Substitutions in an antibody Fv against a LysR substrate-binding domain-containing protein

The target was a bacterial LysR substrate-binding domain-containing protein, possibly represented here by a single domain. The site was almost entirely helical, with aliphatic and aromatic side chains interspersed among arginines and glutamates. All structures and binding effects described here were predicted by computation rather than measured.

Target sequence: MLLESLPAAEMIQAGIDDLGRGVESVPALLVSIGAPRLRRLGLPIPDATIPHPELRLYEILRRESPDAAHSKYNALIRRLVSFERAAECAR

Starting Fv sequences: VH: QITLKESGPTLVKPTQTLTLTCTVSGFSLTSINVNWIRQPPGKALEWLGVILYGGDTGYNAAFMSRLTITKDNSKNQVVLTMNNMDPVDTATYYCARSDDDINPWVFDYWGQGTLVTVSS VL: DIQMTQSPSSLSASVGDRVTITCKASQDVLNRLAWYQQKPGKAPKLLIYDATNRYTGVPDRFSGSGYGTDFTFTISSLQPEDIATYFCQQAFIFPLTFGQGTKLEIK

Modelled complex:
């Protein structure tokens, strides 16, 4: 099965692309959070990931949606985990 | 010598508001995050919330309606305010630091804790 | 909320023994798992963060392993000063949650 067809695959690919361009986006932060397992799954994660991506992600969400930051943070993290677990199964 | 110390009342009556102060030394509040965690007698620790170095706060949803965390960087003080206290809120209350260099949600320095008893 | 379940709840061991404590998360937390030591009447001390990294000043006899949901904390050769309660904490999903602890005694 191609990893591109998995749920959240577009978000993960956008994160990889953004890291390659030096852009600190929400997808880039998520890929940085999950980088160790994403690399073991064979995805082309740049060597240079964003340091301390959890705090940076949380700060973005707090500025955008103060009342919903925790739920949005948790939802994004769960999308990352779901992709990684689905990708593990597809191997 | 990085230290945190909790201070405030040790006895609170039901429905009253608890105010605890965490005084930090050995570092600037503009460079670290400060968390409040409590431990009811004989039970697991419970994370209450955090105030980030930039001043943004995050709260455990279970306490969010009655919990406020503020800080004064010039006094190196972080203040916990918790409304409508109940006997089930009896616990040892800790303030604790987290730092970006390790993991922002992990607590490398803790205060000694202060036991707050809520009873009539 | 992510539930953190520790095993065993208590144990007794002799000086020099290898001690192993496990922690299971109800959901995948990657490697964002910490271990703490708490002695009676004292605040917790951080021992391990990100599942495997020893915090500054922590002796080599303490180690951690695991990824995802199943985590292990090991004391390779138990010392008398290691009498304490040990507990895990997931540092991944809000609210941050802790295991209920494992009480370690020396026999």
């Amino acid at each position: 099965m191609l990893l591109e067809s998995l749920p959240a695959a577009e978000m993960i690919q956008a994160g990889i692309d953004d890291l390659g361009r030096g852009v600190e986006s929400v997808p880039a932060l998520l890929v940085s959070i999950g980088a160790p397992r994403l690399r073991r799954l064979g995805l082309p994660i740049p060597d240079a990931t964003i340091p301390h991506p959890e705090l940076r992600l949380y700060e973005i969400l707090r500025r955008e949606s103060p009342d919903a930051a925790h739920s949005k943070y948790n939802a994004l993290i769960r999308r990352l985990v779901s992709f990684e677990r689905a990708a593990e199964c597809a191997r | 010598q990085i230290t945190l110390k909790e201070s405030g009342p040790t006895l609170v009556k039901p429905t009253q508001t608890l105010t605890l102060t965490c005084t930090v030394s050995g570092f600037s509040l503009t460079s670290i995050n400060v968390n409040w965690i409590r431990q009811p007698p004989g039970k697991a620790l419970e994370w209450l919330g955090v105030i980030l170095y930039g001043g943004d706060t995050g709260y455990n949803a279970a306490f969010m309606s009655r919990l406020t965390i503020t800080k004064d960087n010039s006094k190196n003080q972080v203040v916990l305010t918790m409304n409508n206290m109940d006997p089930v809120d009896t616990a040892t209350y800790y303030c604790a630091r987290s730092d970006d260099d390790i993991n922002p949600w992990v607590f490398d320095y803790w205060g000694q804790g202060t036991l707050v008893t809520v009873s009539s | 909320d992510i539930q953190m379940t520790q095993s065993p709840s208590s144990l007794s061991a002799s000086v020099g023994d290898r001690v192993t404590i496990t922690c299971k998360a109800s959901q995948d937390v990657l490697n964002r798992l910490a271990w703490y030591q708490q002695k009676p009447g004292k605040a917790p001390k951080l021992l391990i963060y990100d599942a495997t990294n020893r915090y500054t000043g922590v002796p080599d006899r303490f180690s951690g392993s695991g990824y995802g949901t199943d985590f292990t904390f090991t004391i390779s050769s138990l010392q008398p000063e290691d009498i304490a309660t040990y507990f895990c904490q997931q540092a991944f999903i809000f609210p941050l949650t802790f295991g209920q602890g494992t009480k370690l005694e020396i026999k």

Residues are numbered sequentially along each chain, not by an antibody convention. In the starting model, the heavy chain lay against target residues from H52 to Y73. Light-chain CDR-L1 reached target I33, R37, E54, R78, V81 and R85, while CDR-L3 met target Y58 and the stretch from H70 to V81. Each variant was made from, and compared with, the best design so far.

1. Light-chain F94T, in CDR-L3, made predicted affinity fall sharply. The phenylalanine had rested against target Y58, H70 and Y73, with a backbone hydrogen bond to target N74. The variant could not be placed reliably on the target, possibly because the small, polar threonine could not replace a ring among three aromatic neighbours.

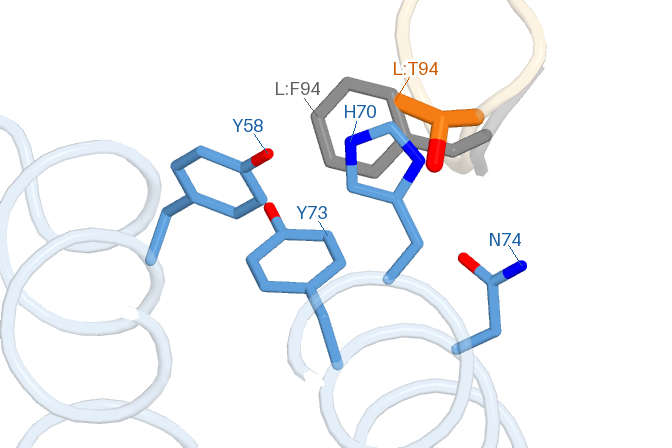
Light-chain F94T laid onto the earlier design's pose, with the old side chain in gray, the new one in orange and target Y58, H70, Y73 and N74 in blue. Here and below, any dashes link polar atoms that lie close in one sampled model; the text counts only contacts that most of the models share.

2. With light-chain F94R, predicted affinity again fell steeply. No dependable binding arrangement emerged to show what became of the contacts with target Y58, H70 and Y73. Arginine is large but flexible and charged, so size alone appeared insufficient at this aromatic patch.

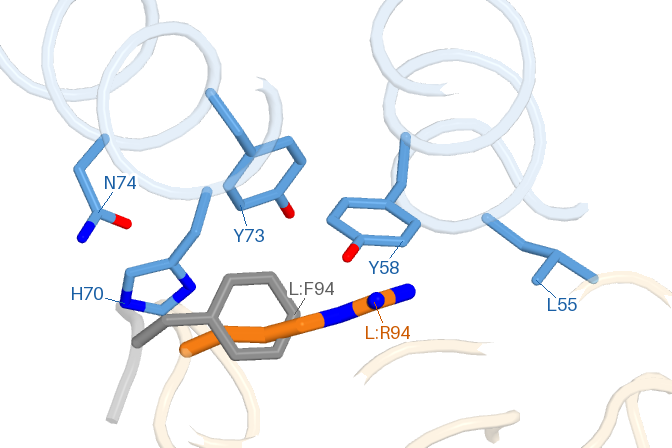
Light-chain F94R with target L55, Y58, H70, Y73 and N74.

3. Light-chain R32F, in CDR-L1, caused a large fall in predicted affinity. The arginine had formed a salt bridge with target E54, leaned on target I33 and hydrogen-bonded to its backbone. Phenylalanine can supply neither polar interaction, a plausible cause of the loss, although the variant's complex was too uncertain to inspect.

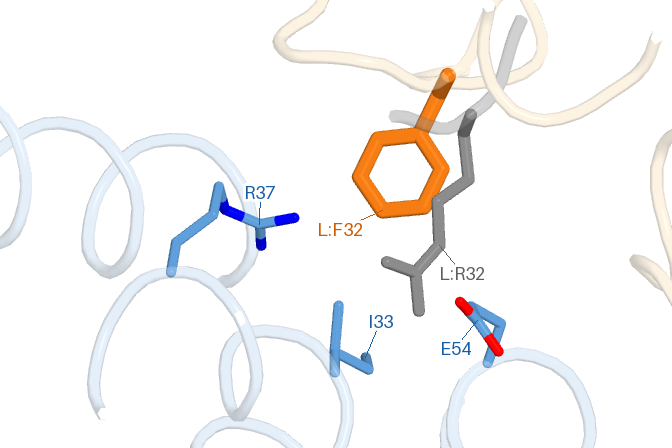
Light-chain R32F with target I33, R37 and E54.

4. Predicted affinity fell far below that of the starting design with light-chain F92L, in CDR-L3. The phenylalanine had covered the hydrophobic target residues I77 and V81. The smaller leucine may have left too little packing in this sequence background, but its contacts could not be assigned with confidence.

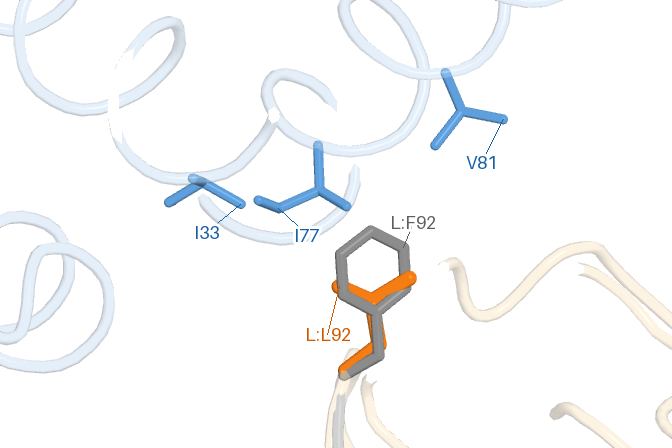
Light-chain F92L laid onto the earlier design's pose, with target I33, I77 and V81.

5. Heavy-chain Y53F, in CDR-H2, left predicted affinity about the same, and the starting design was retained. The tyrosine had touched and hydrogen-bonded to target E59, whereas phenylalanine lay against target L55. Light-chain I93 also gained contact with target R78. Either the hydrogen bond contributed little or the new packing offset its loss.

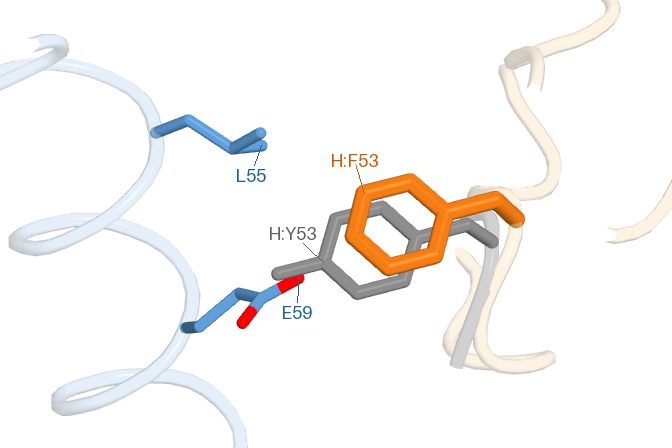
Heavy-chain Y53F with target L55 and E59.

6. With light-chain I93Y, in CDR-L3, predicted affinity rose, and this variant became the best design so far. Isoleucine had contacted target N74 and I77; tyrosine kept both and extended to target R78. An aromatic ring can lie along an arginine side chain, and this broader coverage of the helix may have contributed to the gain.

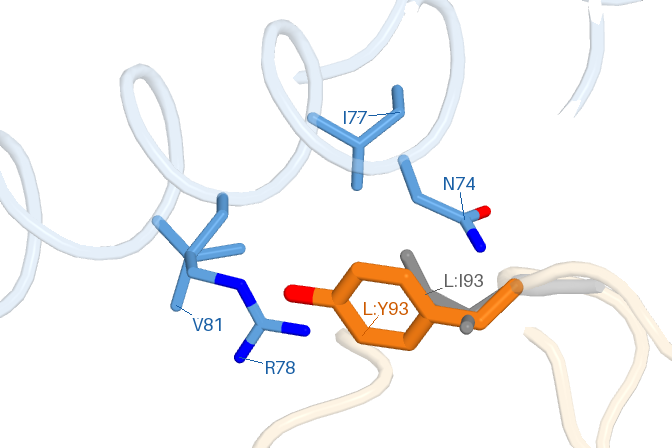
Light-chain I93Y with target N74, I77, R78 and V81.

7. Light-chain Y93N brought a steep fall in predicted affinity. Asparagine still touched target N74 and formed hydrogen bonds to N74 and R78, but it lost the tyrosine's packing against I77 and R78. The added hydrogen bonds apparently could not make up for the surface that the ring had covered.

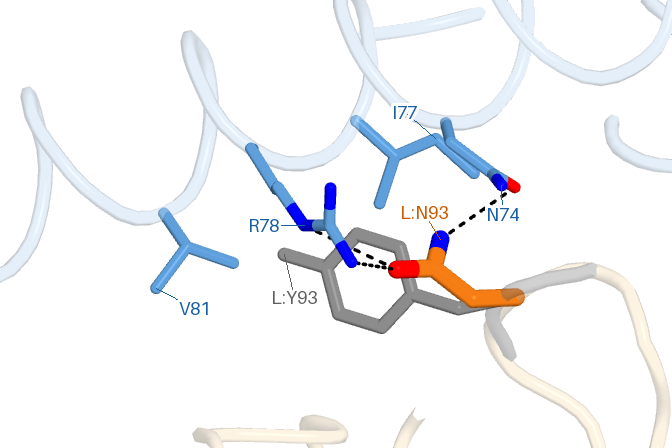
Light-chain Y93N with target N74, I77, R78 and V81.

8. After light-chain D28V, in CDR-L1, predicted affinity fell sharply. The aspartate had formed salt bridges with target R37 and R85 while sitting against V81 and R85. No reliable complex was obtained with valine. Although it might suit target V81, it cannot pair with either arginine, which suggested that the negative charge mattered.

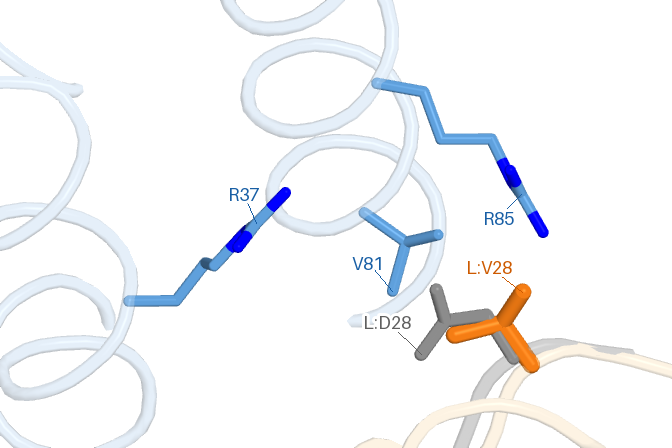
Light-chain D28V with target R37, V81 and R85.

9. Light-chain F92L, now made alongside light-chain Y93, produced a rise in predicted affinity and was carried forward. In this background, phenylalanine had touched target I33, I77 and V81, while leucine touched only I77. Elsewhere, light-chain L30 gained contact with target V81 and heavy-chain D56 with target R62, and heavy-chain Y53 lost contact with target L55. The same substitution had been strongly unfavorable in variant 4, which differed only at light-chain position 93. The neighbouring tyrosine may have anchored the loop enough for a smaller residue to fit well, though the contacts alone did not explain the reversal.

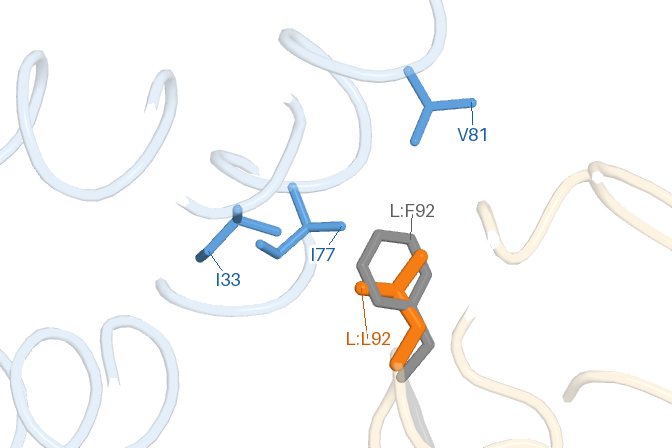
Light-chain F92L with target I33, I77 and V81.

10. Predicted affinity fell greatly with light-chain F94N. Asparagine kept the backbone hydrogen bond to target N74 and the contact with H70, adding hydrogen bonds to the latter, but no longer reached Y58 or Y73. The light-chain L92 backbone gained a hydrogen bond to target Y73. Meanwhile, heavy-chain W47 and Y59 lost their interactions with target H70, as did heavy-chain D56 with target R62. The phenylalanine thus seemed both to fill the aromatic patch and to help seat the heavy chain.

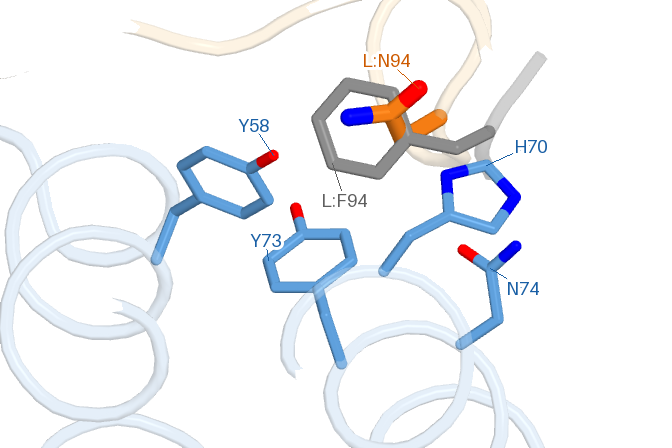
Light-chain F94N with target Y58, H70, Y73 and N74.

11. With light-chain R32K, predicted affinity was essentially unchanged, and arginine was kept. Lysine preserved the salt bridge to target E54 but gave up the packing and hydrogen bond with target I33, while heavy-chain P104 gained contact with target E54. This pointed to positive charge as the main requirement here.

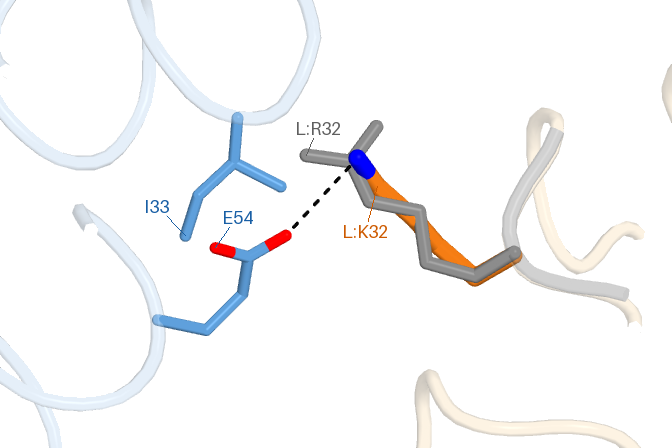
Light-chain R32K with target I33 and E54.

12. Light-chain R32L led to a large fall in predicted affinity. Leucine only grazed target R37 and made none of the arginine's interactions with target I33 and E54. At target R62, heavy-chain T57 gained a hydrogen bond and heavy-chain D56 lost contact. Taken with the phenylalanine and lysine variants, this result implicated the missing salt bridge.

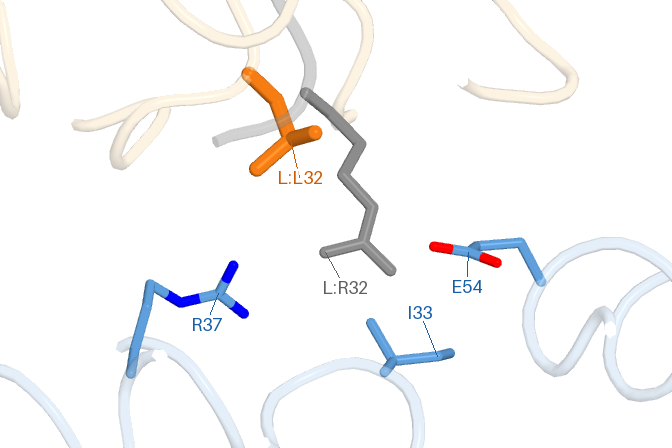
Light-chain R32L with target I33, R37 and E54.

13. Predicted affinity fell with light-chain Y93E. Glutamate stayed against target N74 but exchanged the ring's packing against I77 and R78 for a salt bridge to R78. Light-chain Q27 and the light-chain D28 backbone also gained hydrogen bonds to that arginine, and heavy-chain Y53 regained contact with target L55. Charge pairing seemed to compensate only partly for the missing ring.

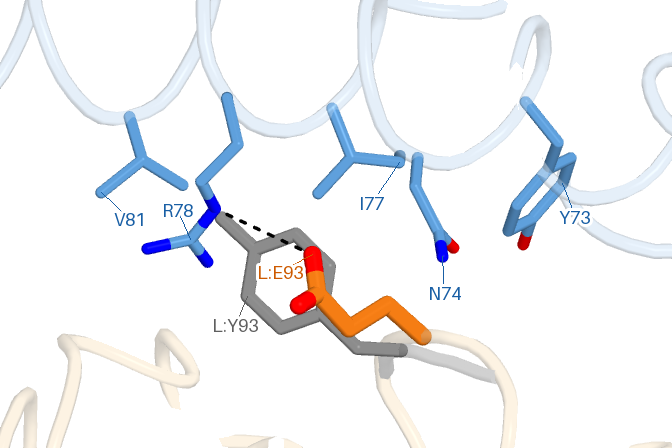
Light-chain Y93E with target Y73, N74, I77, R78 and V81.

14. Light-chain Y93V made predicted affinity fall steeply. The modelled complex was too uncertain for new contacts to be read. Valine was probably too short to span target N74, I77 and R78 as tyrosine had. The result echoed variant 4, in which light-chain L92 also had a branched aliphatic neighbour at position 93.

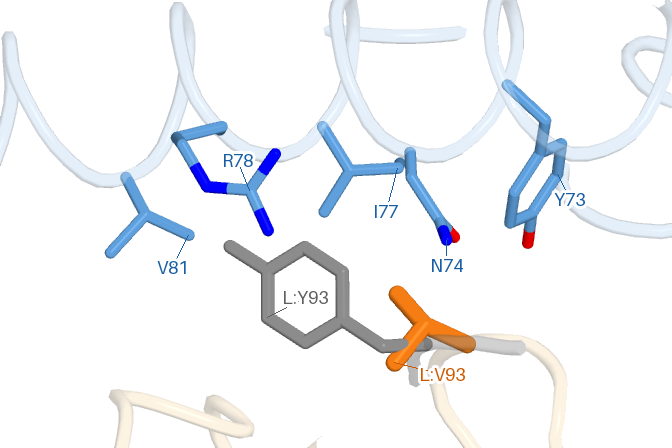
Light-chain Y93V laid onto the earlier design's pose, with target Y73, N74, I77, R78 and V81.

15. With light-chain Y93W, predicted affinity fell. Tryptophan touched the same target residues as tyrosine, N74, I77 and R78, so its own contacts did not explain the decline. The light-chain L92 backbone gained a hydrogen bond to target Y73 while heavy-chain W105 lost one, and heavy-chain D56 lost contact with target R62. The bulkier ring may have shifted how the Fv sat on the target.

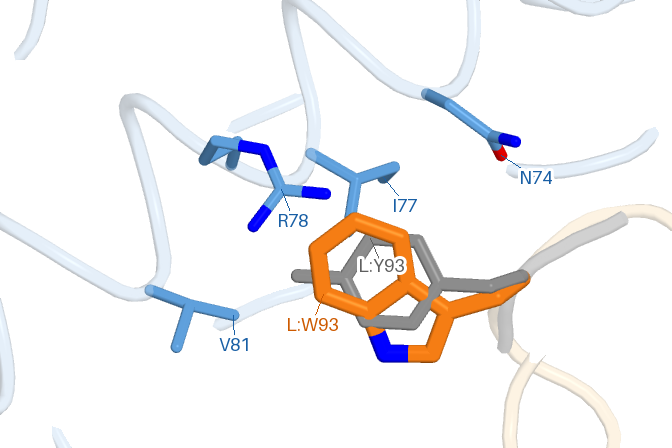
Light-chain Y93W with target N74, I77, R78 and V81.

16. Predicted affinity held roughly steady with light-chain Y55L, in CDR-L2, and the substitution was not kept. Neither side chain made persistent contact with the target, consistent with a position outside the interface.

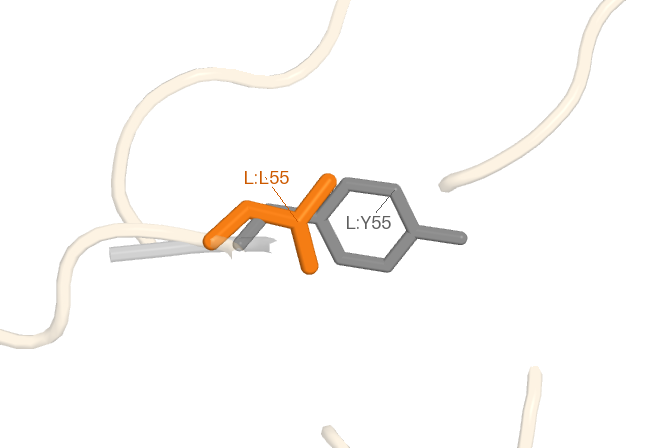
Light-chain Y55L, with no target residue close enough to be drawn.

The best design overall was variant 9, which combined light-chain I93Y and F92L with an unchanged heavy chain. Its predicted affinity was far above that of the starting design, and its interface was modelled with confidence.

Final Fv sequences: VH: QITLKESGPTLVKPTQTLTLTCTVSGFSLTSINVNWIRQPPGKALEWLGVILYGGDTGYNAAFMSRLTITKDNSKNQVVLTMNNMDPVDTATYYCARSDDDINPWVFDYWGQGTLVTVSS VL: DIQMTQSPSSLSASVGDRVTITCKASQDVLNRLAWYQQKPGKAPKLLIYDATNRYTGVPDRFSGSGYGTDFTFTISSLQPEDIATYFCQQALYFPLTFGQGTKLEIK

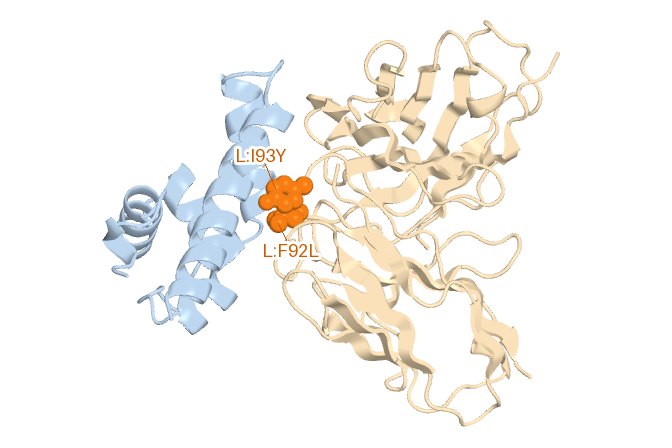
The whole final complex, with the target in pale blue, the Fv in pale orange and the substituted light-chain side chains L92 and Y93 as orange spheres.

Overall, the predictions favored aromatic packing from CDR-L3 together with complementary charges from CDR-L1. Light-chain position 94 was best served by phenylalanine against target Y58, H70 and Y73, and position 93 by tyrosine across target N74, I77 and R78. At light-chain position 92, leucine against target I77 was preferred to phenylalanine with tyrosine beside it, but not with isoleucine, so these neighbours are best judged together. The favored charges were an aspartate at light-chain position 28, facing target R37 and R85, and an arginine or lysine at light-chain position 32, facing target E54. The heavy chain supplied further modelled contacts, including those of W105 with target E54, L55, Y58 and Y73, but only its position 53 was varied, and that accepted either tyrosine or phenylalanine. In the light chain, the predictions argued against hydrophobic replacements at positions 28 and 32, against enlarging position 93 to tryptophan, and against trading the rings at positions 93 and 94 for small, polar or charged side chains, even when these added hydrogen bonds or a salt bridge.